Q: What surface of the target, a RidA family protein from Actinomycetota, does this nanobody cover?

Target: MRAFNPAGVPGPFGSYSHGIEVESPKRLVFGSGQTGVDTDGRIGEDIEEQSRLMWRNIQGVLAGAGMEISDIVQLTMLLVDRADLSTARAVREEFLDGHRPASTLMFVAGLAHADWRIEVDFVAARTSDQG

Starting binder: QVQLQESGGGLVQPGGSLRLSCAASGSISNILMMGWYRQTPGNQRELVATIFSSGKPNYADSLKGRFTISRENAENTVYLQMNSLKPEDTAIYYCKYIIEESILDVASYWGQGTQVTVSS

Computed backbone of the complex, before any changes:
């Protein structure tokens, strides 16, 4: 898979790539939006806890397909409160650790639950049968 | 470019203590988070502790109460106080900083690592 950022396109302005090219993928996973909720249904107390729970939930979905966070080719990150941006981006970078998938980040009027502060959906891909 | 330098590792007996430090130098904009991770041979790096610019710490569950992360704002330095050390704490300890390099860009930086060895 190939990340690319053409010189004639402004940016990237963040920790993402303009495009991720996947040639002849063997497997595609379309990941439903994950939120900051644990296995008992408890919502994390703040944006840091919700972000960590949410990224762990993404890891769990990927593991069910034998994939890792580095297999994510695209994600959409939804936040509700602009004050949460710095924390949400820091935890994102903690998990992505320099991985720069194609990304959209936006602030929305709300998520399905009033206490959810973050939601991320994603697409992951493998070009080989190896894990 | 940001450069990180760990210090304070070494050999210690079980039940002993060590204090790790990590200083950042270079073109430092806005540090969002500082942290410590550790790695044993053949394994992935695992979280030990993080601390946000606000001073809020987070610890791996298995390490609560034995390790304390702290920061020195004026010196761009993060510390890890490790008490009641056990042989299973033997690892290379890495510091990591997450820095906002521009209004929209965030990057992570790693230190070179410092060895901690706990053995009798």
């Amino acid at each position: 898979m190939r990340a690319f950022n053409p010189a004639g396109v402004p940016g990237p302005f963040g920790s993402y790539s303009h495009g991720i090219e996947v040639e002849s993928p063997k497997r595609l996973v379309f990941g439903s939006g994950q939120t900051g909720v644990d296995t008992d249904g408890r919502i994390g107390e703040d944006i840091e806890e919700q972000s960590r729970l949410m990224w762990r939930n993404i890891q769990g979905v990927l593991a069910g397909a034998g994939m890792e966070i580095s297999d994510i080719v695209q994600l959409t990150m939804l936040l509700v409160d602009r004050a949460d941006l710095s924390t949400a981006r820091a935890v994102r970078e903690e998990f992505l650790d320099g991985h720069r998938p194609a990304s959209t980040l936006m602030f929305v009027a709300g998520l399905a639950h009033a206490d959810w502060r973050i939601e991320v959906d994603f697409v992951a891909a493998r070009t080989s049968d190896q894990g | 470019q940001v450069q990180l330098q760990e210090s304070g590792g070494g050999l210690v007996q079980p039940g002993g203590s060590l204090r790790l430090s990590c200083a950042a130098s270079g073109s430092i904009s806005n540090i969002l988070m500082m942290g410590w991770y550790r790695q044993t041979p053949g394994n992935q790096r695992e979280l030990v502790a993080t601390i946000f610019s606000s001073g809020k710490p987070n610890y791996a569950d298995s390490l609560k109460g034995r390790f304390t992360i702290s920061r020195e704002n004026a010196e761009n330095t993060v510390y890890l106080q490790m008490n009641s050390l056990k042989p299973e704490d033997t690892a290379i300890y890495y510091c990591k900083y997450i820095i906002e390099e521009s209004i929209l860009d965030v990057a992570s930086y790693w230190g070179q690592g410092t060895q901690v060895t706990v053995s009798s």

A: A largely helical face and its neighboring loops, where charged residues surround a small nonpolar patch at the target's A90 and V91. All structures and effects here come from comparing computed models, not from measurement.

Q: How would S108Y change the binder's engagement with the target?

A: It sharply weakens predicted engagement. In CDR3, the serine rests against the target's E93 and hydrogen-bonds to it. With tyrosine, the binder cannot be placed reliably, perhaps because the ring lacks room.

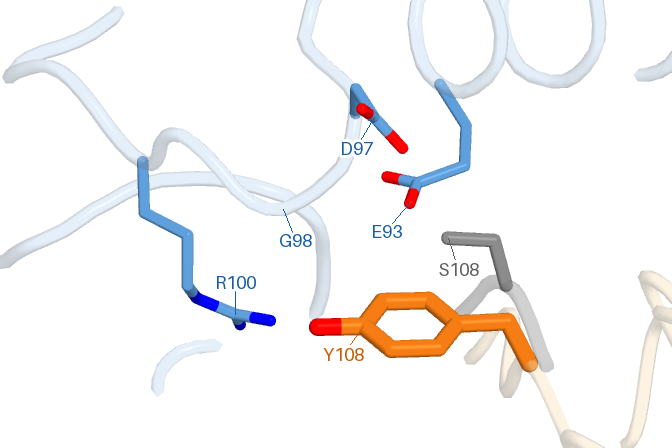
S108Y, with the old side chain gray, the new one orange, and target residues E93, D97, G98 and R100 blue. The close-ups each come from a single predicted structure, whose polar contacts are dashed; a bond that most other predictions lack is treated as absent in the text.

Q: Is K56V likely to make the binder stickier?

A: No, likely far less sticky. This CDR2 lysine forms salt bridges with the target's D46 and E48. Valine has no charge to pair with them, and no dependable binding arrangement emerges.

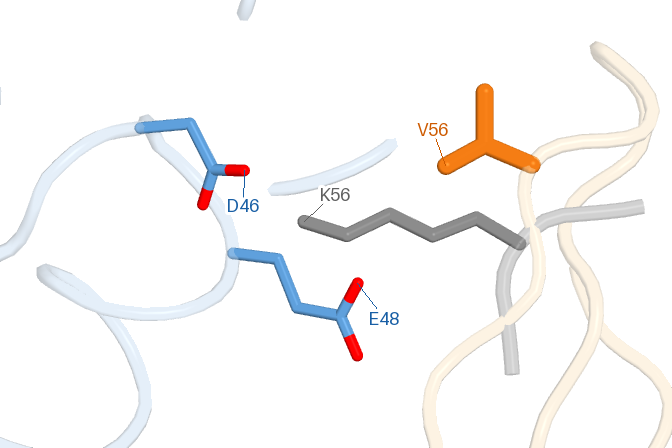
K56V beside target residues D46 and E48.

Q: What's the binding outcome of I98L?

A: A large predicted reduction. The CDR3 isoleucine lies against the target's A90, E93 and E94. Leucine is the same size but branches differently, and it leaves the docking uncertain, suggesting that shape matters here.

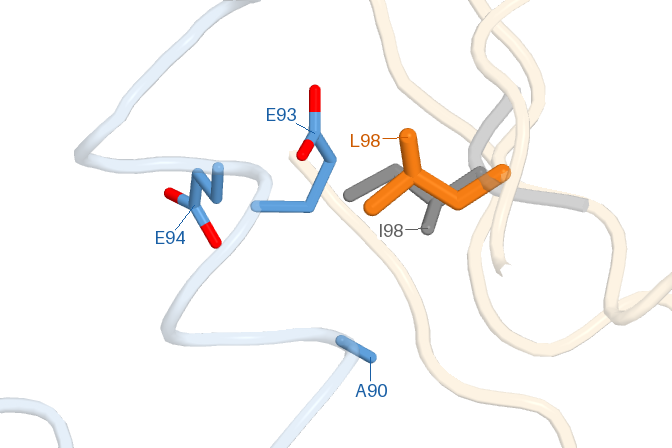
I98L with target residues A90, E93 and E94.

Q: Is T50Y likely to harm binding?

A: Yes, it likely does. The CDR2 threonine hydrogen-bonds to the target's R52. Tyrosine may be too long to reproduce that bond, though the complex is too uncertain to tell.

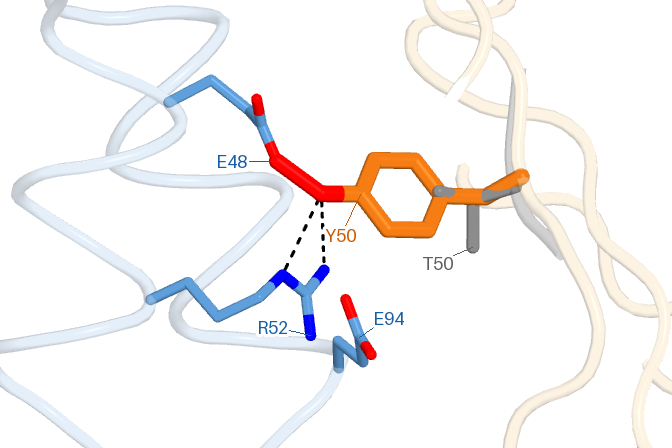
T50Y near target residues E48, R52 and E94.

Q: How would N58Y affect engagement?

A: It strengthens modelled engagement, and this variant becomes the current lead. Like the asparagine, the CDR2 tyrosine leans on the target's R52, but it also hydrogen-bonds to the target's R56, probably thanks to its longer reach. The binder's M33 shifts from target A90 to E94, while its F52 picks up A90.

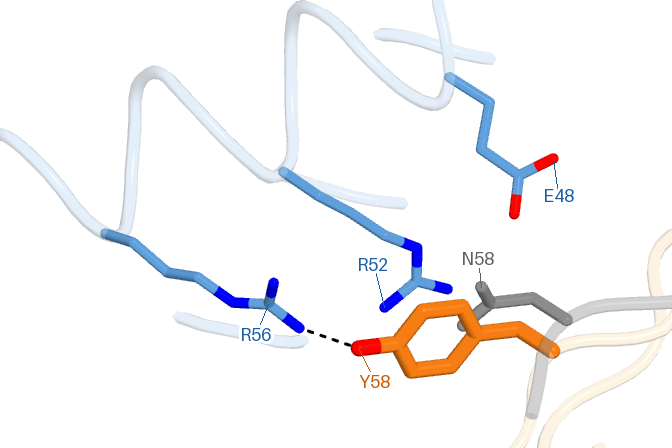
N58Y with target residues E48, R52 and R56.

Q: Is adding I98K likely to make that lead stickier?

A: No, likely much less sticky. Isoleucine's packing against the target helix gives way to an unresolved interface. Lysine might seem suited to the target's acidic E93 and E94, but charge apparently cannot replace the nonpolar fit.

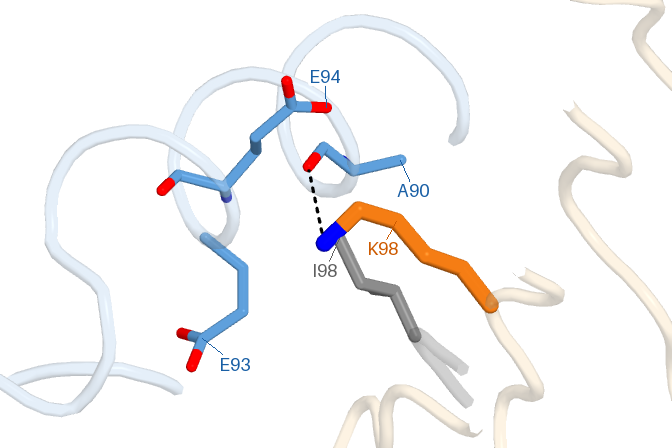
I98K beside target residues A90, E93 and E94.

Q: What does K56Y do to binding?

A: A steep drop is predicted, with no trustworthy placement of the binder. Tyrosine can hydrogen-bond but cannot replace the salt bridges to the target's D46 and E48. Together with valine, this points to a need for positive charge.

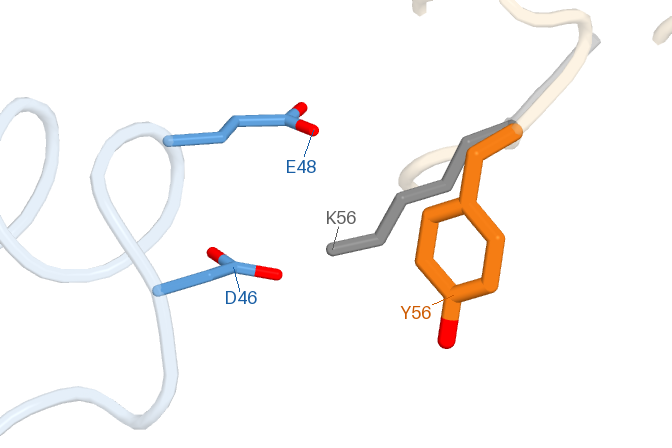
K56Y near target residues D46 and E48.

Q: Is L104G likely to be harmful?

A: No, likely beneficial, and it joins N58Y in the current lead. The CDR3 leucine touches the target's F13 and bonds through its backbone to target R89. Glycine instead makes a backbone-to-backbone hydrogen bond with target S15. The binder also loses I103's backbone bond to target R89 and D105's contact with target G14. Glycine's flexibility may let the loop settle well enough to outweigh those losses.

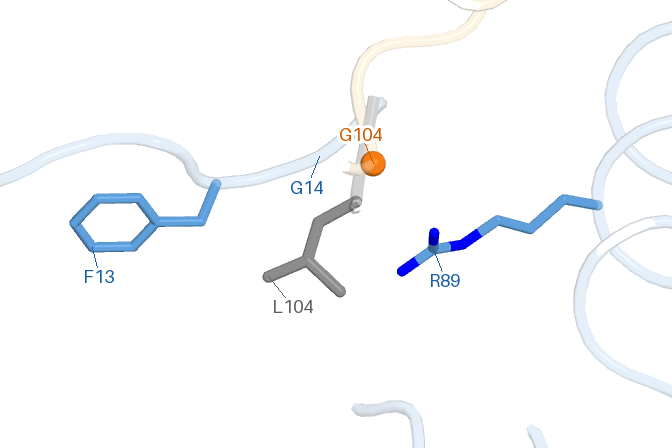
L104G with target residues F13, G14 and R89.

Q: How would I98G change engagement?

A: It greatly weakens predicted engagement, leaving no convincing complex. Glycine removes the side chain that covers the target's A90, E93 and E94, presumably leaving a gap.

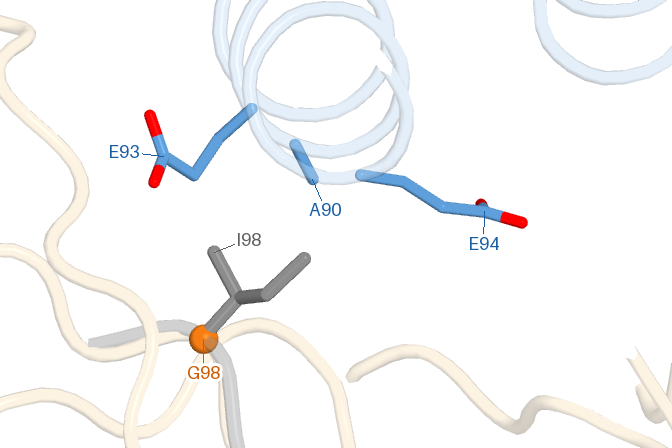
I98G laid onto the earlier design's pose, with target residues A90, E93 and E94.

Q: Is F52L likely to make the binder stickier?

A: Yes, likely stickier, so the current lead becomes N58Y+L104G+F52L. The CDR2 phenylalanine contacts the target's E48 and T87, and leucine keeps only E48. The contacts alone don't explain the gain, though a smaller nonpolar group may fit more easily.

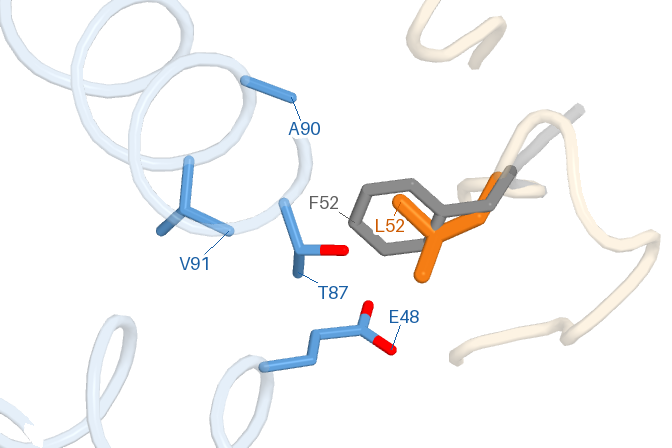
F52L among target residues E48, T87, A90 and V91.

Q: What's the outcome of the T50N trial?

A: A reduction in predicted binding. Threonine's hydrogen bond to the target's R52 is exchanged for one from asparagine to target E94, apparently an unequal trade.

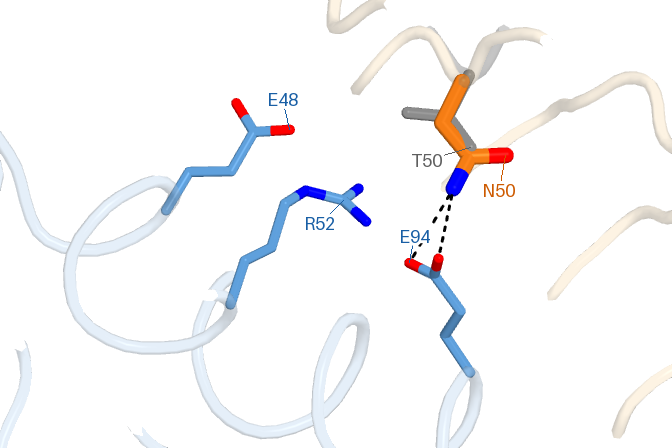
T50N with target residues E48, R52 and E94.

Q: Is I98V likely to hurt binding?

A: Yes, a loss is expected. Valine still meets the target's E93 but loses A90 and E94. It shares isoleucine's branching but, being one carbon smaller, seems unable to span the patch.

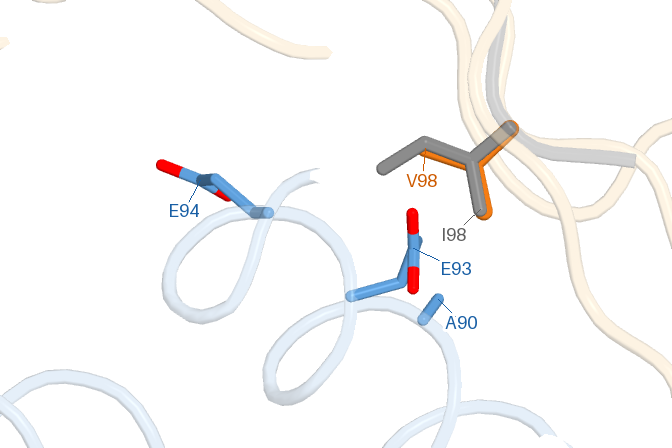
I98V near target residues A90, E93 and E94.

Q: How would L32V alter engagement?

A: It weakens computed engagement considerably. The CDR1 leucine sits against the target's A90, whereas the shorter valine only grazes that residue and S86. The binder also loses Y37's hydrogen bond to target E94 and E100's salt bridge to target R89, suggesting that leucine helps seat the wider interface.

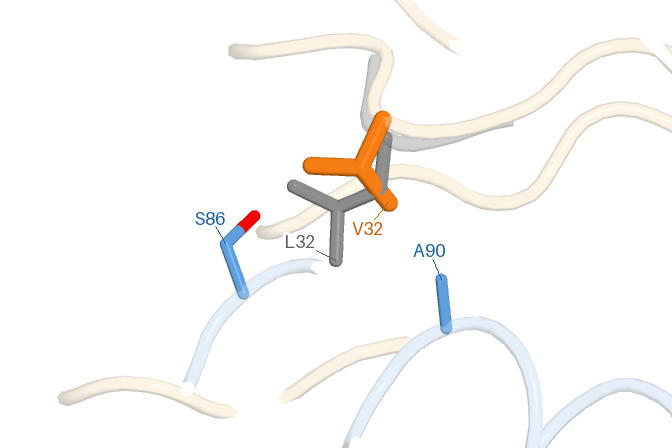
L32V beside target residues S86 and A90.

Q: Would L52V make the binder stickier?

A: No, likely far less sticky. Leucine presses on the target's E48, while valine merely skims E48 and T87. The binder's K56 loses its bridge to E48, and its framework W110 loses its hydrogen bond and packing with target D97. Valine is probably too short.

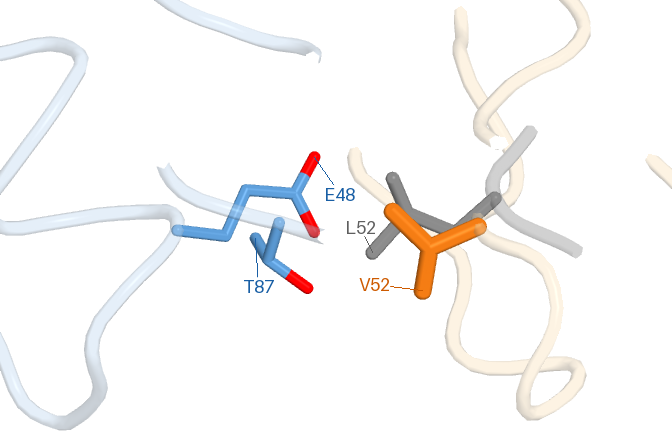
L52V with target residues E48 and T87.

Q: What's the binding outcome of T50I?

A: A large predicted reduction. Isoleucine lacks the hydroxyl that bonds to the target's R52, and only brushes target E48, R52 and E94. Threonine's small size and hydroxyl both appear useful.

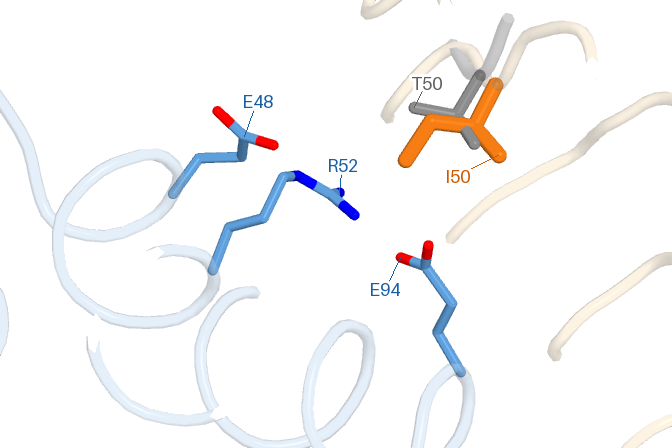
T50I among target residues E48, R52 and E94.

Q: Is L52D likely to be harmful?

A: Yes, likely very harmful. Aspartate hydrogen-bonds to the target's T87 but puts negative charge beside target E48, where leucine packs. The binder's T50 switches from target R52 to E48, and its Y58 gains contact with target E48 and E49. Meanwhile its L32 leaves target A90, and its K56 loses the E48 bridge. Repulsion plausibly drives this rearrangement.

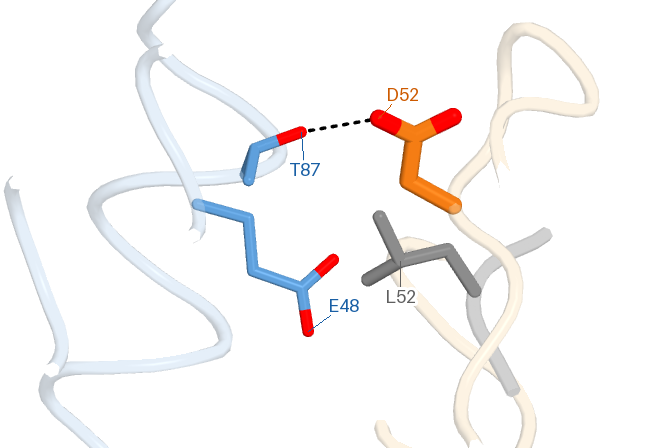
L52D beside target residues E48 and T87.

Q: How would Y58P change engagement?

A: It severely weakens predicted engagement. Tyrosine holds the target's R52 and R56, whereas proline makes no lasting contact and may distort the backbone. The binder's Y59 now meets target R52, but its K56 loses the bridge to target E48.

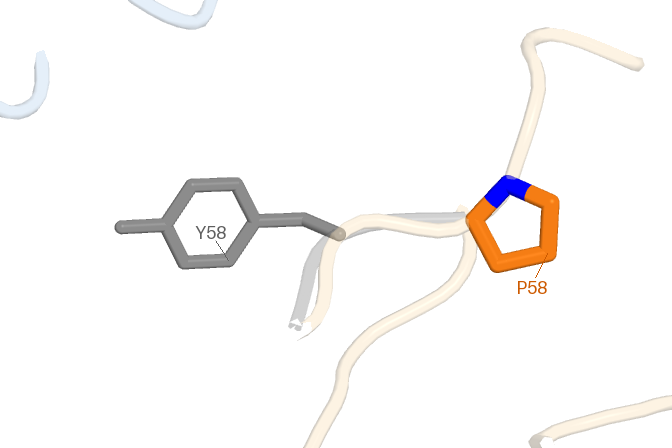
Y58P, with the old binder laid onto the new pose and no target residue close enough to draw.

Q: Which design comes out best overall?

A: The one with the mutations F52L+N58Y+L104G. It is predicted to bind far better than the start, with a confidently modelled interface.

Final binder: QVQLQESGGGLVQPGGSLRLSCAASGSISNILMMGWYRQTPGNQRELVATILSSGKPYYADSLKGRFTISRENAENTVYLQMNSLKPEDTAIYYCKYIIEESIGDVASYWGQGTQVTVSS

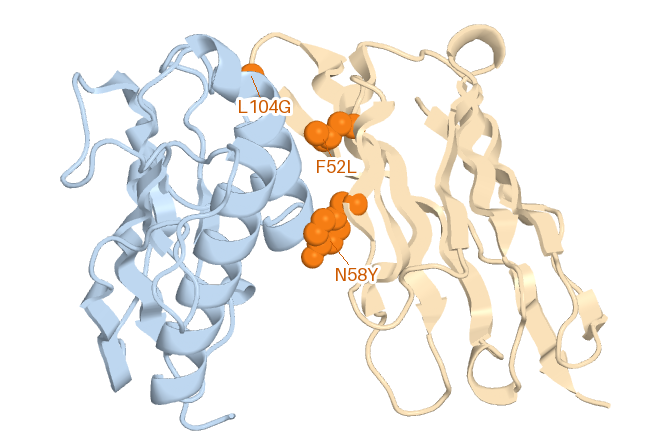
The final complex, with the target pale blue, the binder pale orange and the changed side chains as orange spheres.

Q: What does this target want from a binder?

A: In the binder's CDR2, the predictions favor positive K56 against the target's D46 and E48, a small hydroxyl-bearing T50 at target R52, a medium nonpolar L52 on target E48, and Y58 spanning target R52 and R56. Around the target's A90, they favor the nonpolar reach and shape of the binder's L32 and I98. Further along CDR3, they prefer glycine at 104, bonding to target S15, and a small polar S108 at target E93. The binder's K96, E100 and D105 add salt bridges to target D97, R89 and R100 respectively, though no trial tests them.

The predictions argue against bulky rings at binder positions 50 and 108, shortening 32, valine or an acid at 52, losing the charge at 56, proline at 58, and even conservative replacements of I98.